Fitting an antibody to a bacterial elongation factor-like protein

The surface this antibody covers is a patch of strands and loops on a bacterial translation elongation factor-like protein. It combines small and branched hydrophobic side chains with a histidine-bearing loop, glutamates, an arginine and several lysines.

Target: MEIFLGKIKNFYAHIPAIIVELEENLKIGDKIVVKKKNGEERFKQVVESMEIERKKIQEAKAGSEVAILVIGKAKKDDLVYKIIE

Starting antibody Fv: VH: EVQLQESGPSLVKPSQTLSLTCSVTGDSSNGFAWSWIRKFPGNKLEYMGYIADFGRTGYHPSLKSRISITRDTSKNQHYLQLSSVTTEDTATYYCANFMRDYWGEGTLVTVSA VL: DIVLTQSPATLSVTPGDSVSLSCRASQSVDDQLHWYQQKSHESPRLLIKYASTLMSGIPSRFSGSGSGTDFTLSINSVETEDFGMYFCQQDDSENLTFGGGTKLEIK

Structure prediction before any mutation:
């Protein structure tokens, strides 16, 4: 089951990392999937590192703007979902 | 307001190691990823590399054998070391956070005998 | 590395003129192309993200367009504070790169 987390606000390919304004809670260890706007999957991963307001955190609440280290290439306005199994 | 300030020697001799410190002050000083960039005479900008969570680093391939970026989170400082410098390493060095659009003021380092 | 080629290298104008600065990428960078201004003795200042998104606090006389390989920064009615260097920058690969810059100077 996939729960929508938000759109990618920024992508920094050189790190790589994404910025997302969360619509749902997210914690270290959650699984996410990044999809193109058309729904095509780019990649899946476990969240291993994220940051709010330049601070590393373990859990982010809905409404937060978070930075997430990612394993793959993404693009601004891609869709991010939390995977619940 | 977050401020970034580079510090270190302004003159380094060839074959030595260039060592610079980026000091971060303000209410959000422990950022996700910190980068080093340099501007050569003639206005060419070169991205050098970054350091992020868990000490994860990425370096430009042309510098990989000579560069080390480290951090001390207790001091809100990030460090650049560039070994075996030549006159071609003369540049203004900036620390930056691209994700938050923070840039230091830059510091000129001249490599000369 | 993705090479960004900016033209012209120097653009001499009178305040009030409108100008366009070109940036061409050696391969597609989609919309991962950003524009910076750098005045003498200052740090770079981000003007435009993602080809066309104007940053908060940047005057509306600045605009950006393009995608893929061909990008343009436009300044409608140049003001005296606009003189300086302009750089494009891509972040579509592991090796972030900048263009060689365009110097905007008073005629």
């Amino acid at each position: 089951m996939e729960i929508f987390l938000g759109k990618i606000k920024n992508f920094y390919a050189h790190i790589p990392a994404i910025i997302v304004e969360l619509e749902e809670n997210l914690k270290i260890g959650d699984k996410i999937v990044v999809k193109k706007k058309n729904g095509e999957e780019r990649f899946k991963q476990v969240v291993e590192s994220m940051e709010i307001e330049r601070k590393k955190i373990q859990e982010a609440k809905a409404g937060s703007e978070v930075a997430i280290l990612v394993i793959g290439k993404a693009k601004k306005d891609d869709l991010v979902y939390k995977i619940i199994e | 307001e977050v401020q970034l300030q580079e510090s270190g020697p302004s003159l380094v001799k060839p074959s030595q190691t260039l060592s610079l410190t980026c000091s971060v002050t303000g209410d959000s000083s422990n950022g996700f990823a910190w980068s080093w960039i340099r501007k050569f005479p003639g206005n060419k900008l070169e991205y050098m590399g970054y350091i992020a969570d868990f000490g994860r680093t990425g370096y430009h391939p042309s510098l990989k054998s000579r560069i080390s970026i480290t951090r001390d989170t207790s001091k809100n400082q990030h460090y650049l070391q560039l070994s075996s410098v030549t006159t071609e390493d003369t540049a203004t060095y900036y620390c930056a956070n691209f994700m938050r659009d923070y840039w230091g003021e830059g510091t000129l380092v001249t490599v000369s005998a | 590395d993705i090479v960004l080629t900016q033209s012209p290298a120097t653009l001499s104008v009178t305040p009030g003129d409108s100008v366009s600065l070109s940036c061409r990428a050696s391969q597609s960078v989609d919309d991962q192309l950003h524009w910076y201004q750098q005045k003498s003795h200052e740090s770079p200042r981000l003007l435009i993200k993602y080809a066309s998104t104007l940053m908060s606090g940047i005057p509306s006389r600045f605009s950006g367009s393009g995608s893929g390989t061909d990008f343009t920064l436009s300044i409608n009615s140049v003001e005296t504070e606009d003189f300086g260097m302009y750089f494009c920058q891509q972040d579509d690969s592991e090796n972030l790169t900048f263009g060689g810059g365009t110097k905007l100077e008073i005629k």

All structures and binding effects here come from computation rather than experiment. Numbering runs sequentially along each chain, not by an antibody scheme. Antibody residues are marked heavy or light, and the rest belong to the target.

The first mutant swaps heavy aspartate 27 to glutamine, heavy phenylalanine 54 to methionine and light aspartate 91 to glutamate. The originals respectively graze Arg54, lean on Lys56 and hydrogen-bond to Ala13 and His14. Is this affinity-enhancing, affinity-reducing or neutral?

Prediction: affinity-reducing. Heavy Gln27 gains a hydrogen bond to Arg54, but heavy Met54 leaves Lys56 and light Glu91 loses the His14 backbone. The longer acid may fit that loop poorly.

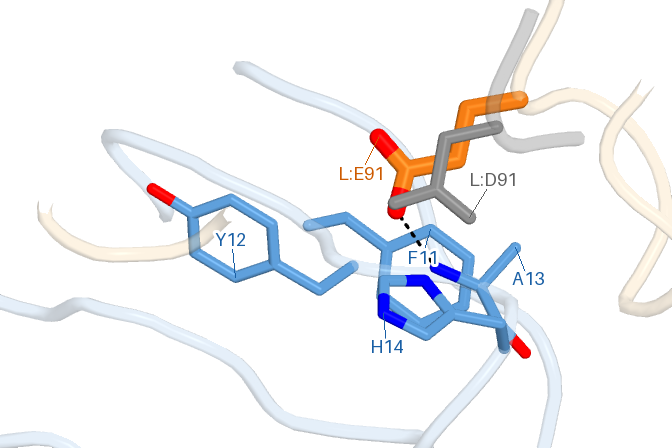
Light aspartate 91 to glutamate beside Tyr12, Ala13 and His14, with the old side chain gray, the new orange and the target blue. In every panel, a dashed line is a polar contact in that particular model; a bond that most other predictions lack is treated as absent in the text.

Heavy Phe54 in CDR-H2 rests against Lys56, and light Asp30 in CDR-L1 against Lys75. If heavy phenylalanine 54 to tyrosine and light aspartate 30 to asparagine were the only differences, would binding stay the same?

Prediction: no, it decreases. Both contacts survive, heavy Tyr54 adds Ser49 and light Asn30 hydrogen-bonds to Lys75, though heavy Ser28 leaves Arg54. The contacts offer no clear explanation.

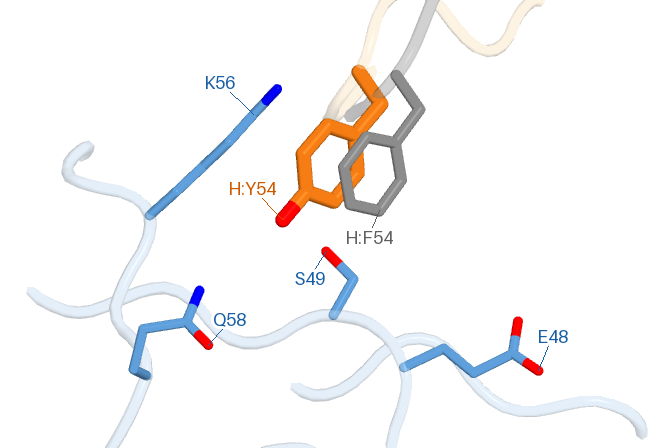
Heavy phenylalanine 54 to tyrosine near Ser49 and Lys56.

Heavy Phe32 in CDR-H1 nestles among Ala17, Met50, Ala67, Ile68 and Leu69, while heavy Ser35 brushes His14. Say we swap heavy phenylalanine 32 to serine, heavy serine 35 to asparagine and, beside Lys75, light aspartate 30 to serine. Gain, loss or no real change?

Prediction: a large loss. The antibody cannot be placed reliably, so its contacts are unknown. Removing the ring from its hydrophobic surroundings is a plausible cause.

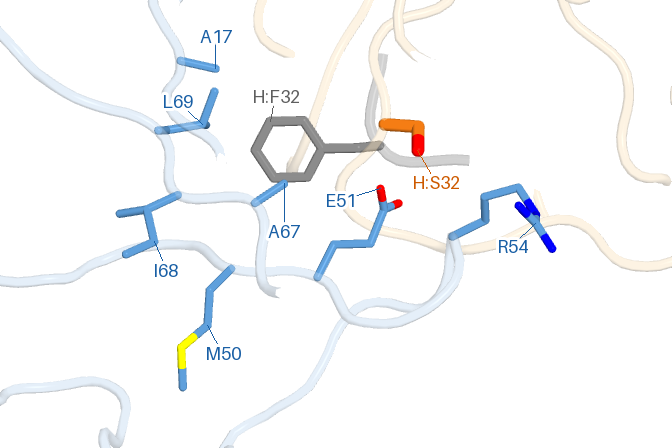
Heavy phenylalanine 32 to serine, overlaid on the earlier pose, with Ala17, Met50 and Leu69.

Heavy Gly31 bonds backbone to backbone with Arg54, and light Asp92 forms a salt bridge with Lys73. Does swapping heavy glycine 31 to serine and light aspartate 92 to tyrosine strengthen or weaken the complex?

Prediction: it strengthens it, and both swaps carry forward. Heavy Ser31 hydrogen-bonds to Glu51, and heavy Asp53 gains a salt bridge to Lys56. Light Tyr92 only skims the target, so the benefit may lie with the heavy chain.

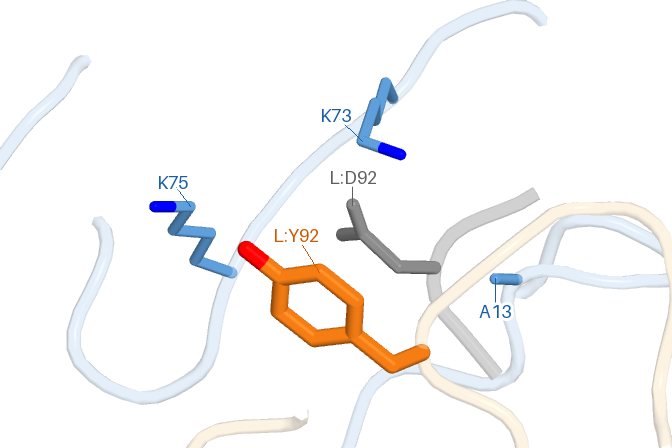
Light aspartate 92 to tyrosine near Ala13, Lys73 and Lys75.

In CDR-H1, heavy Ser28 now has no lasting contact, and heavy Asn30 just reaches Glu51 and Lys56. After heavy serine 28 to glycine and heavy asparagine 30 to aspartate, does the antibody attach better?

Prediction: yes, far better, and both swaps stay. Heavy Asp30 lies against Lys56 and bonds to its backbone, while heavy Gly28 grazes Arg54. An acid probably suits this basic stretch, and glycine may help the antibody loop settle.

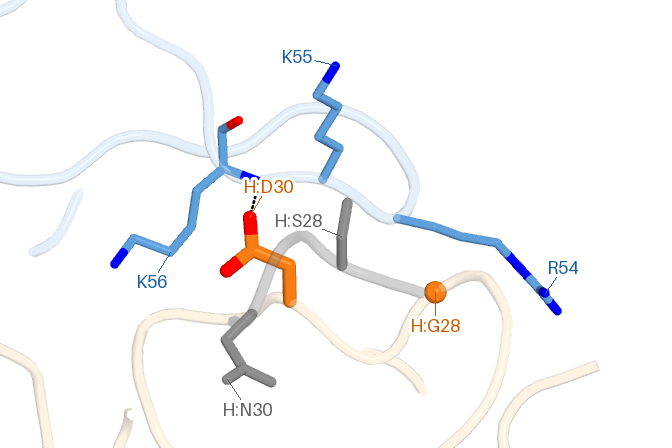
Heavy asparagine 30 to aspartate and serine 28 to glycine beside Arg54, Lys55 and Lys56.

Heavy Phe32 occupies its hydrophobic patch, and heavy Phe54 now touches Glu48. Claim: heavy phenylalanine 32 to tryptophan with heavy phenylalanine 54 to serine beats the best design so far. Agree or disagree?

Prediction: disagree, it binds far worse. Heavy Trp32 stays in the patch, but heavy Ser54 loses touch, and heavy Asp30 and Asp53 each lose a hydrogen bond. The bigger ring may displace its neighbours.

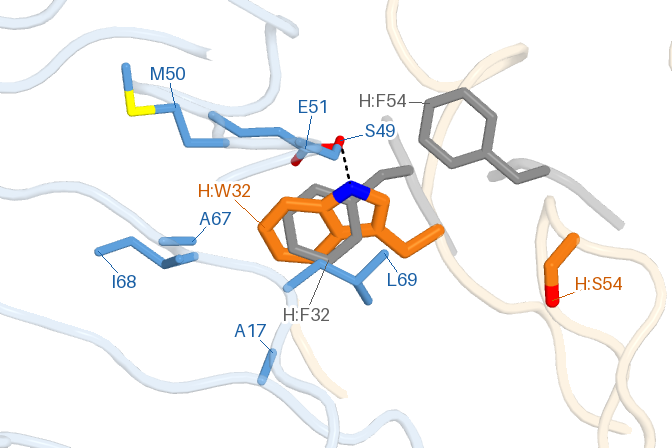
Heavy phenylalanine 32 to tryptophan and phenylalanine 54 to serine, with Ser49, Glu51 and Leu69.

Next come heavy serine 31 to glycine, heavy methionine 99 to tyrosine and light tyrosine 92 to aspartate. The originals respectively bond to Glu51, cover Tyr12 and Ile15 from CDR-H3, and brush Ala13 and Lys75. Is affinity enhanced, reduced or unchanged?

Prediction: greatly reduced. Heavy Tyr99 bonds to Glu51, but heavy Gly31 does not, and light Asp92 makes little contact. Losing the serine hydroxyl may matter.

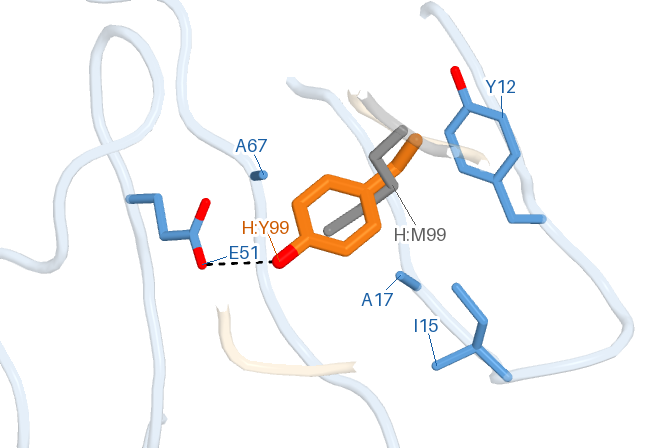
Heavy methionine 99 to tyrosine among Tyr12, Ile15 and Glu51.

Heavy Arg100 pairs with Glu51 and touches Arg54, light Asp31 pairs with Lys76, and light Asp91 grips the His14 loop. With heavy arginine 100 to lysine, light aspartate 31 to glutamate and light aspartate 91 to asparagine, would binding remain the same?

Prediction: no, it falls. Heavy Lys100 keeps Glu51 but releases Arg54, light Glu31 loses its salt bridge, and light Asn91 bonds only to the Phe11 backbone. The light-chain sites seem sensitive to length and charge.

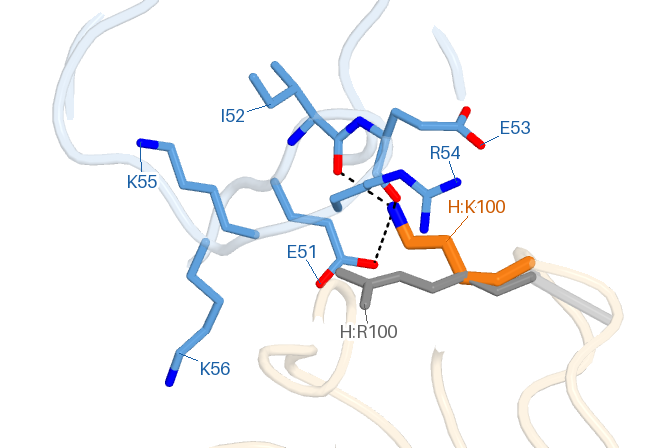
Heavy arginine 100 to lysine near Glu51, Glu53 and Arg54.

Say we make just heavy serine 31 to glycine and heavy methionine 99 to tyrosine, replacing partners of Glu51 and of Tyr12 and Ile15. Gain, loss or no real change?

Prediction: a large loss, even with light Tyr92 retained. Heavy Tyr99 keeps both packing partners and bonds to Glu51, while heavy Gly31 hardly reaches it. Either the serine is missed or the tyrosine suits these neighbours poorly.

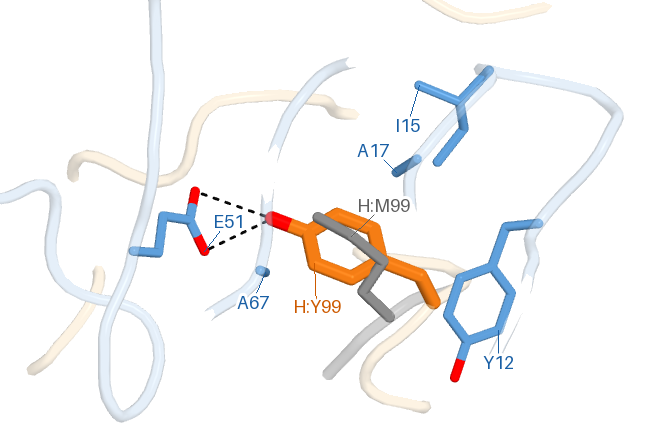
Heavy methionine 99 to tyrosine with Tyr12, Glu51 and Ala67.

Heavy Met99 touches Tyr12 and Ile15, heavy Arg100 engages Glu51, Glu53 and Arg54, and light Tyr92 skims Lys75. Do heavy methionine 99 to tyrosine, heavy arginine 100 to leucine and light tyrosine 92 to aspartate strengthen or weaken the complex?

Prediction: they strengthen it, and all three are kept. Heavy Tyr99 bonds to Glu51 and meets Tyr12, Arg54 and Ala67. Light Asp92 pairs with Lys75, while heavy Leu100 makes no stable contact. The tyrosine may need heavy Ser31 present, heavy Arg100 gone from Glu51, or both.

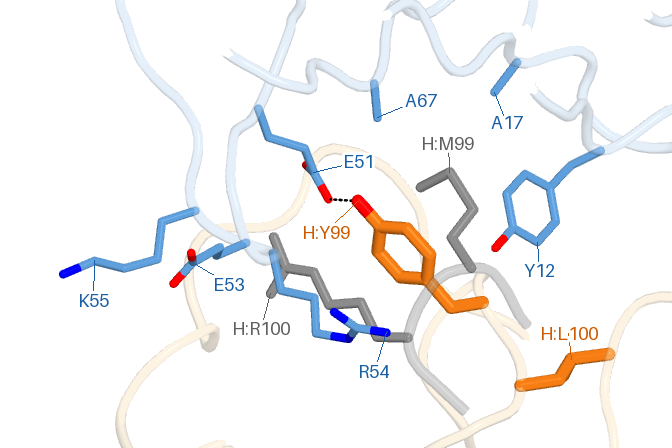
Heavy methionine 99 to tyrosine and arginine 100 to leucine near Tyr12, Glu51 and Arg54.

Heavy Asp53 holds Ser49 and Lys56, heavy Tyr99 bonds to Glu51, and heavy Tyr102 leans on Arg54. After heavy aspartate 53 to serine, tyrosine 99 to phenylalanine and tyrosine 102 to isoleucine, does the antibody attach better?

Prediction: no, far less well. Heavy Ser53 keeps Ser49 and heavy Ile102 keeps Arg54, but the Lys56 salt bridge and the tyrosine's Glu51 bond vanish. Those polar links probably matter.

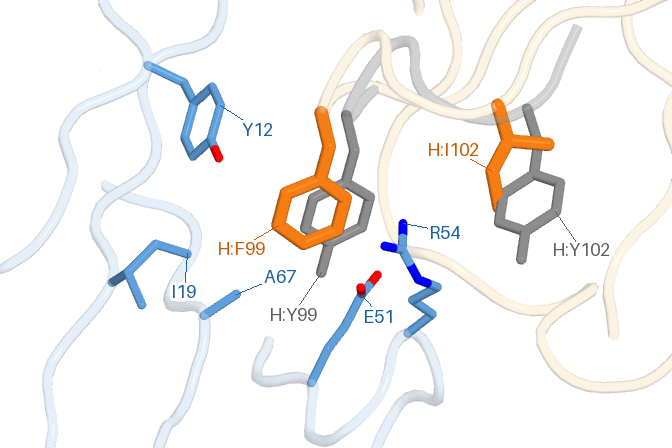
Heavy tyrosine 99 to phenylalanine and tyrosine 102 to isoleucine beside Tyr12, Glu51 and Arg54.

Heavy Asp30 touches Lys56, light Tyr50 touches Asn10, and light Asp91 holds the His14 loop. Claim: heavy aspartate 30 to tryptophan, light tyrosine 50 to alanine and light aspartate 91 to methionine improve on the best design so far. Agree or disagree?

Prediction: disagree, this mutant binds worse. Heavy Trp30 keeps a backbone bond to Lys56, light Ala50 scarcely reaches Asn10, and light Met91 meets Tyr12 and His14 without hydrogen bonds. Packing alone seems a poor substitute there.

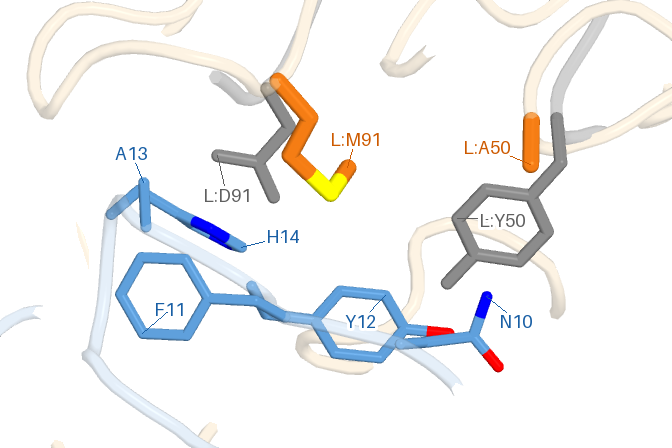
Light aspartate 91 to methionine and tyrosine 50 to alanine near Asn10, Tyr12 and His14.

Heavy Asp30 lies against Lys56, and heavy Ala52 against Leu69. Is heavy aspartate 30 to alanine with heavy alanine 52 to tyrosine affinity-enhancing, affinity-reducing or neutral?

Prediction: strongly affinity-reducing. Heavy Tyr52 gains a bond to the Ile15 backbone, but heavy Ala30 nearly releases Lys56 and heavy Asp53 leaves Ser49. Lost charge and crowding in CDR-H2 could both contribute.

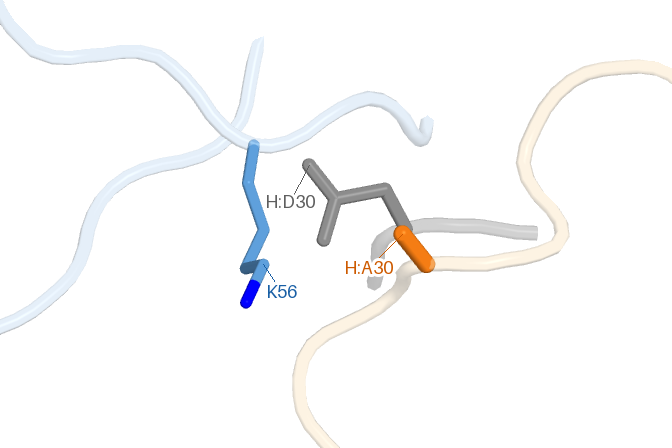
Heavy aspartate 30 to alanine beside Lys56.

Heavy Tyr99 hydrogen-bonds to Glu51, and light Asp91 to Ala13 and His14. Do heavy tyrosine 99 to leucine and light aspartate 91 to glycine strengthen or weaken the complex?

Prediction: they weaken it sharply. Heavy Leu99 retains only Tyr12 and Arg54, and light Gly91 merely brushes Ala13. Losing two polar anchors is the likely cost.

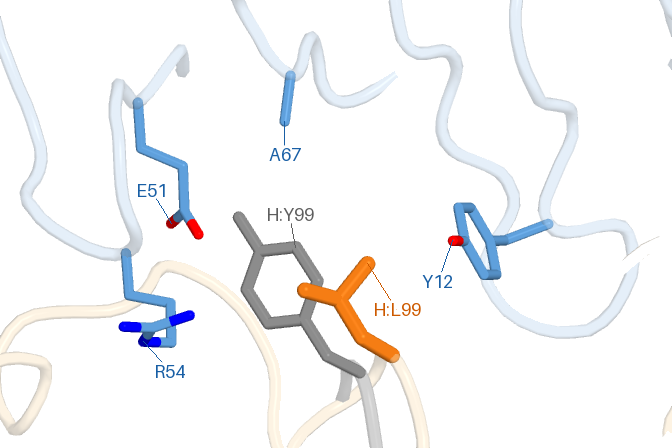
Heavy tyrosine 99 to leucine among Tyr12, Glu51 and Arg54.

Heavy Ser31 bonds to Glu51, and heavy Phe32 fills the patch around Ala67 and Leu69. With heavy serine 31 to asparagine and heavy phenylalanine 32 to glutamate, would binding stay the same?

Prediction: no, it drops steeply. No dependable arrangement of the complex emerges. A charge is probably unwelcome among hydrophobic residues and beside Glu51.

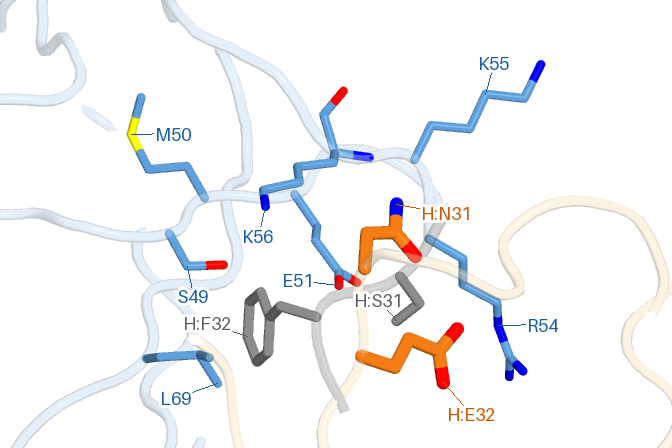
Heavy phenylalanine 32 to glutamate and serine 31 to asparagine, with Met50, Glu51 and Leu69.

The best design overall is the tenth mutant, predicted to bind far better than the start. It carries heavy Gly28, Asp30, Ser31, Tyr99 and Leu100, with the light chain back at its original sequence.

Final design: VH: EVQLQESGPSLVKPSQTLSLTCSVTGDGSDSFAWSWIRKFPGNKLEYMGYIADFGRTGYHPSLKSRISITRDTSKNQHYLQLSSVTTEDTATYYCANFYLDYWGEGTLVTVSA VL: DIVLTQSPATLSVTPGDSVSLSCRASQSVDDQLHWYQQKSHESPRLLIKYASTLMSGIPSRFSGSGSGTDFTLSINSVETEDFGMYFCQQDDSENLTFGGGTKLEIK

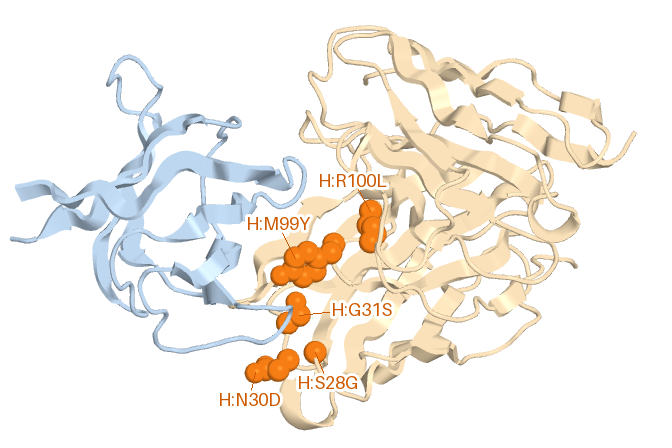
The final complex, target pale blue and antibody pale orange, with side chains that differ from the start as orange spheres.

What does this target want? Every mutant combines swaps, so individual roles are inferred. The predictions favor phenylalanine at heavy 32 for the hydrophobic patch, and hydroxyls from heavy Ser31 and Tyr99 for Glu51, with leucine alongside at heavy 100. They favor aspartates at heavy 30 and 53 beside Lys56, and at light 91 for the His14 loop. They argue against small, charged or larger residues at heavy 32, bulk at heavy 52, stripping those hydroxyls, and even conservative replacements of light Asp91.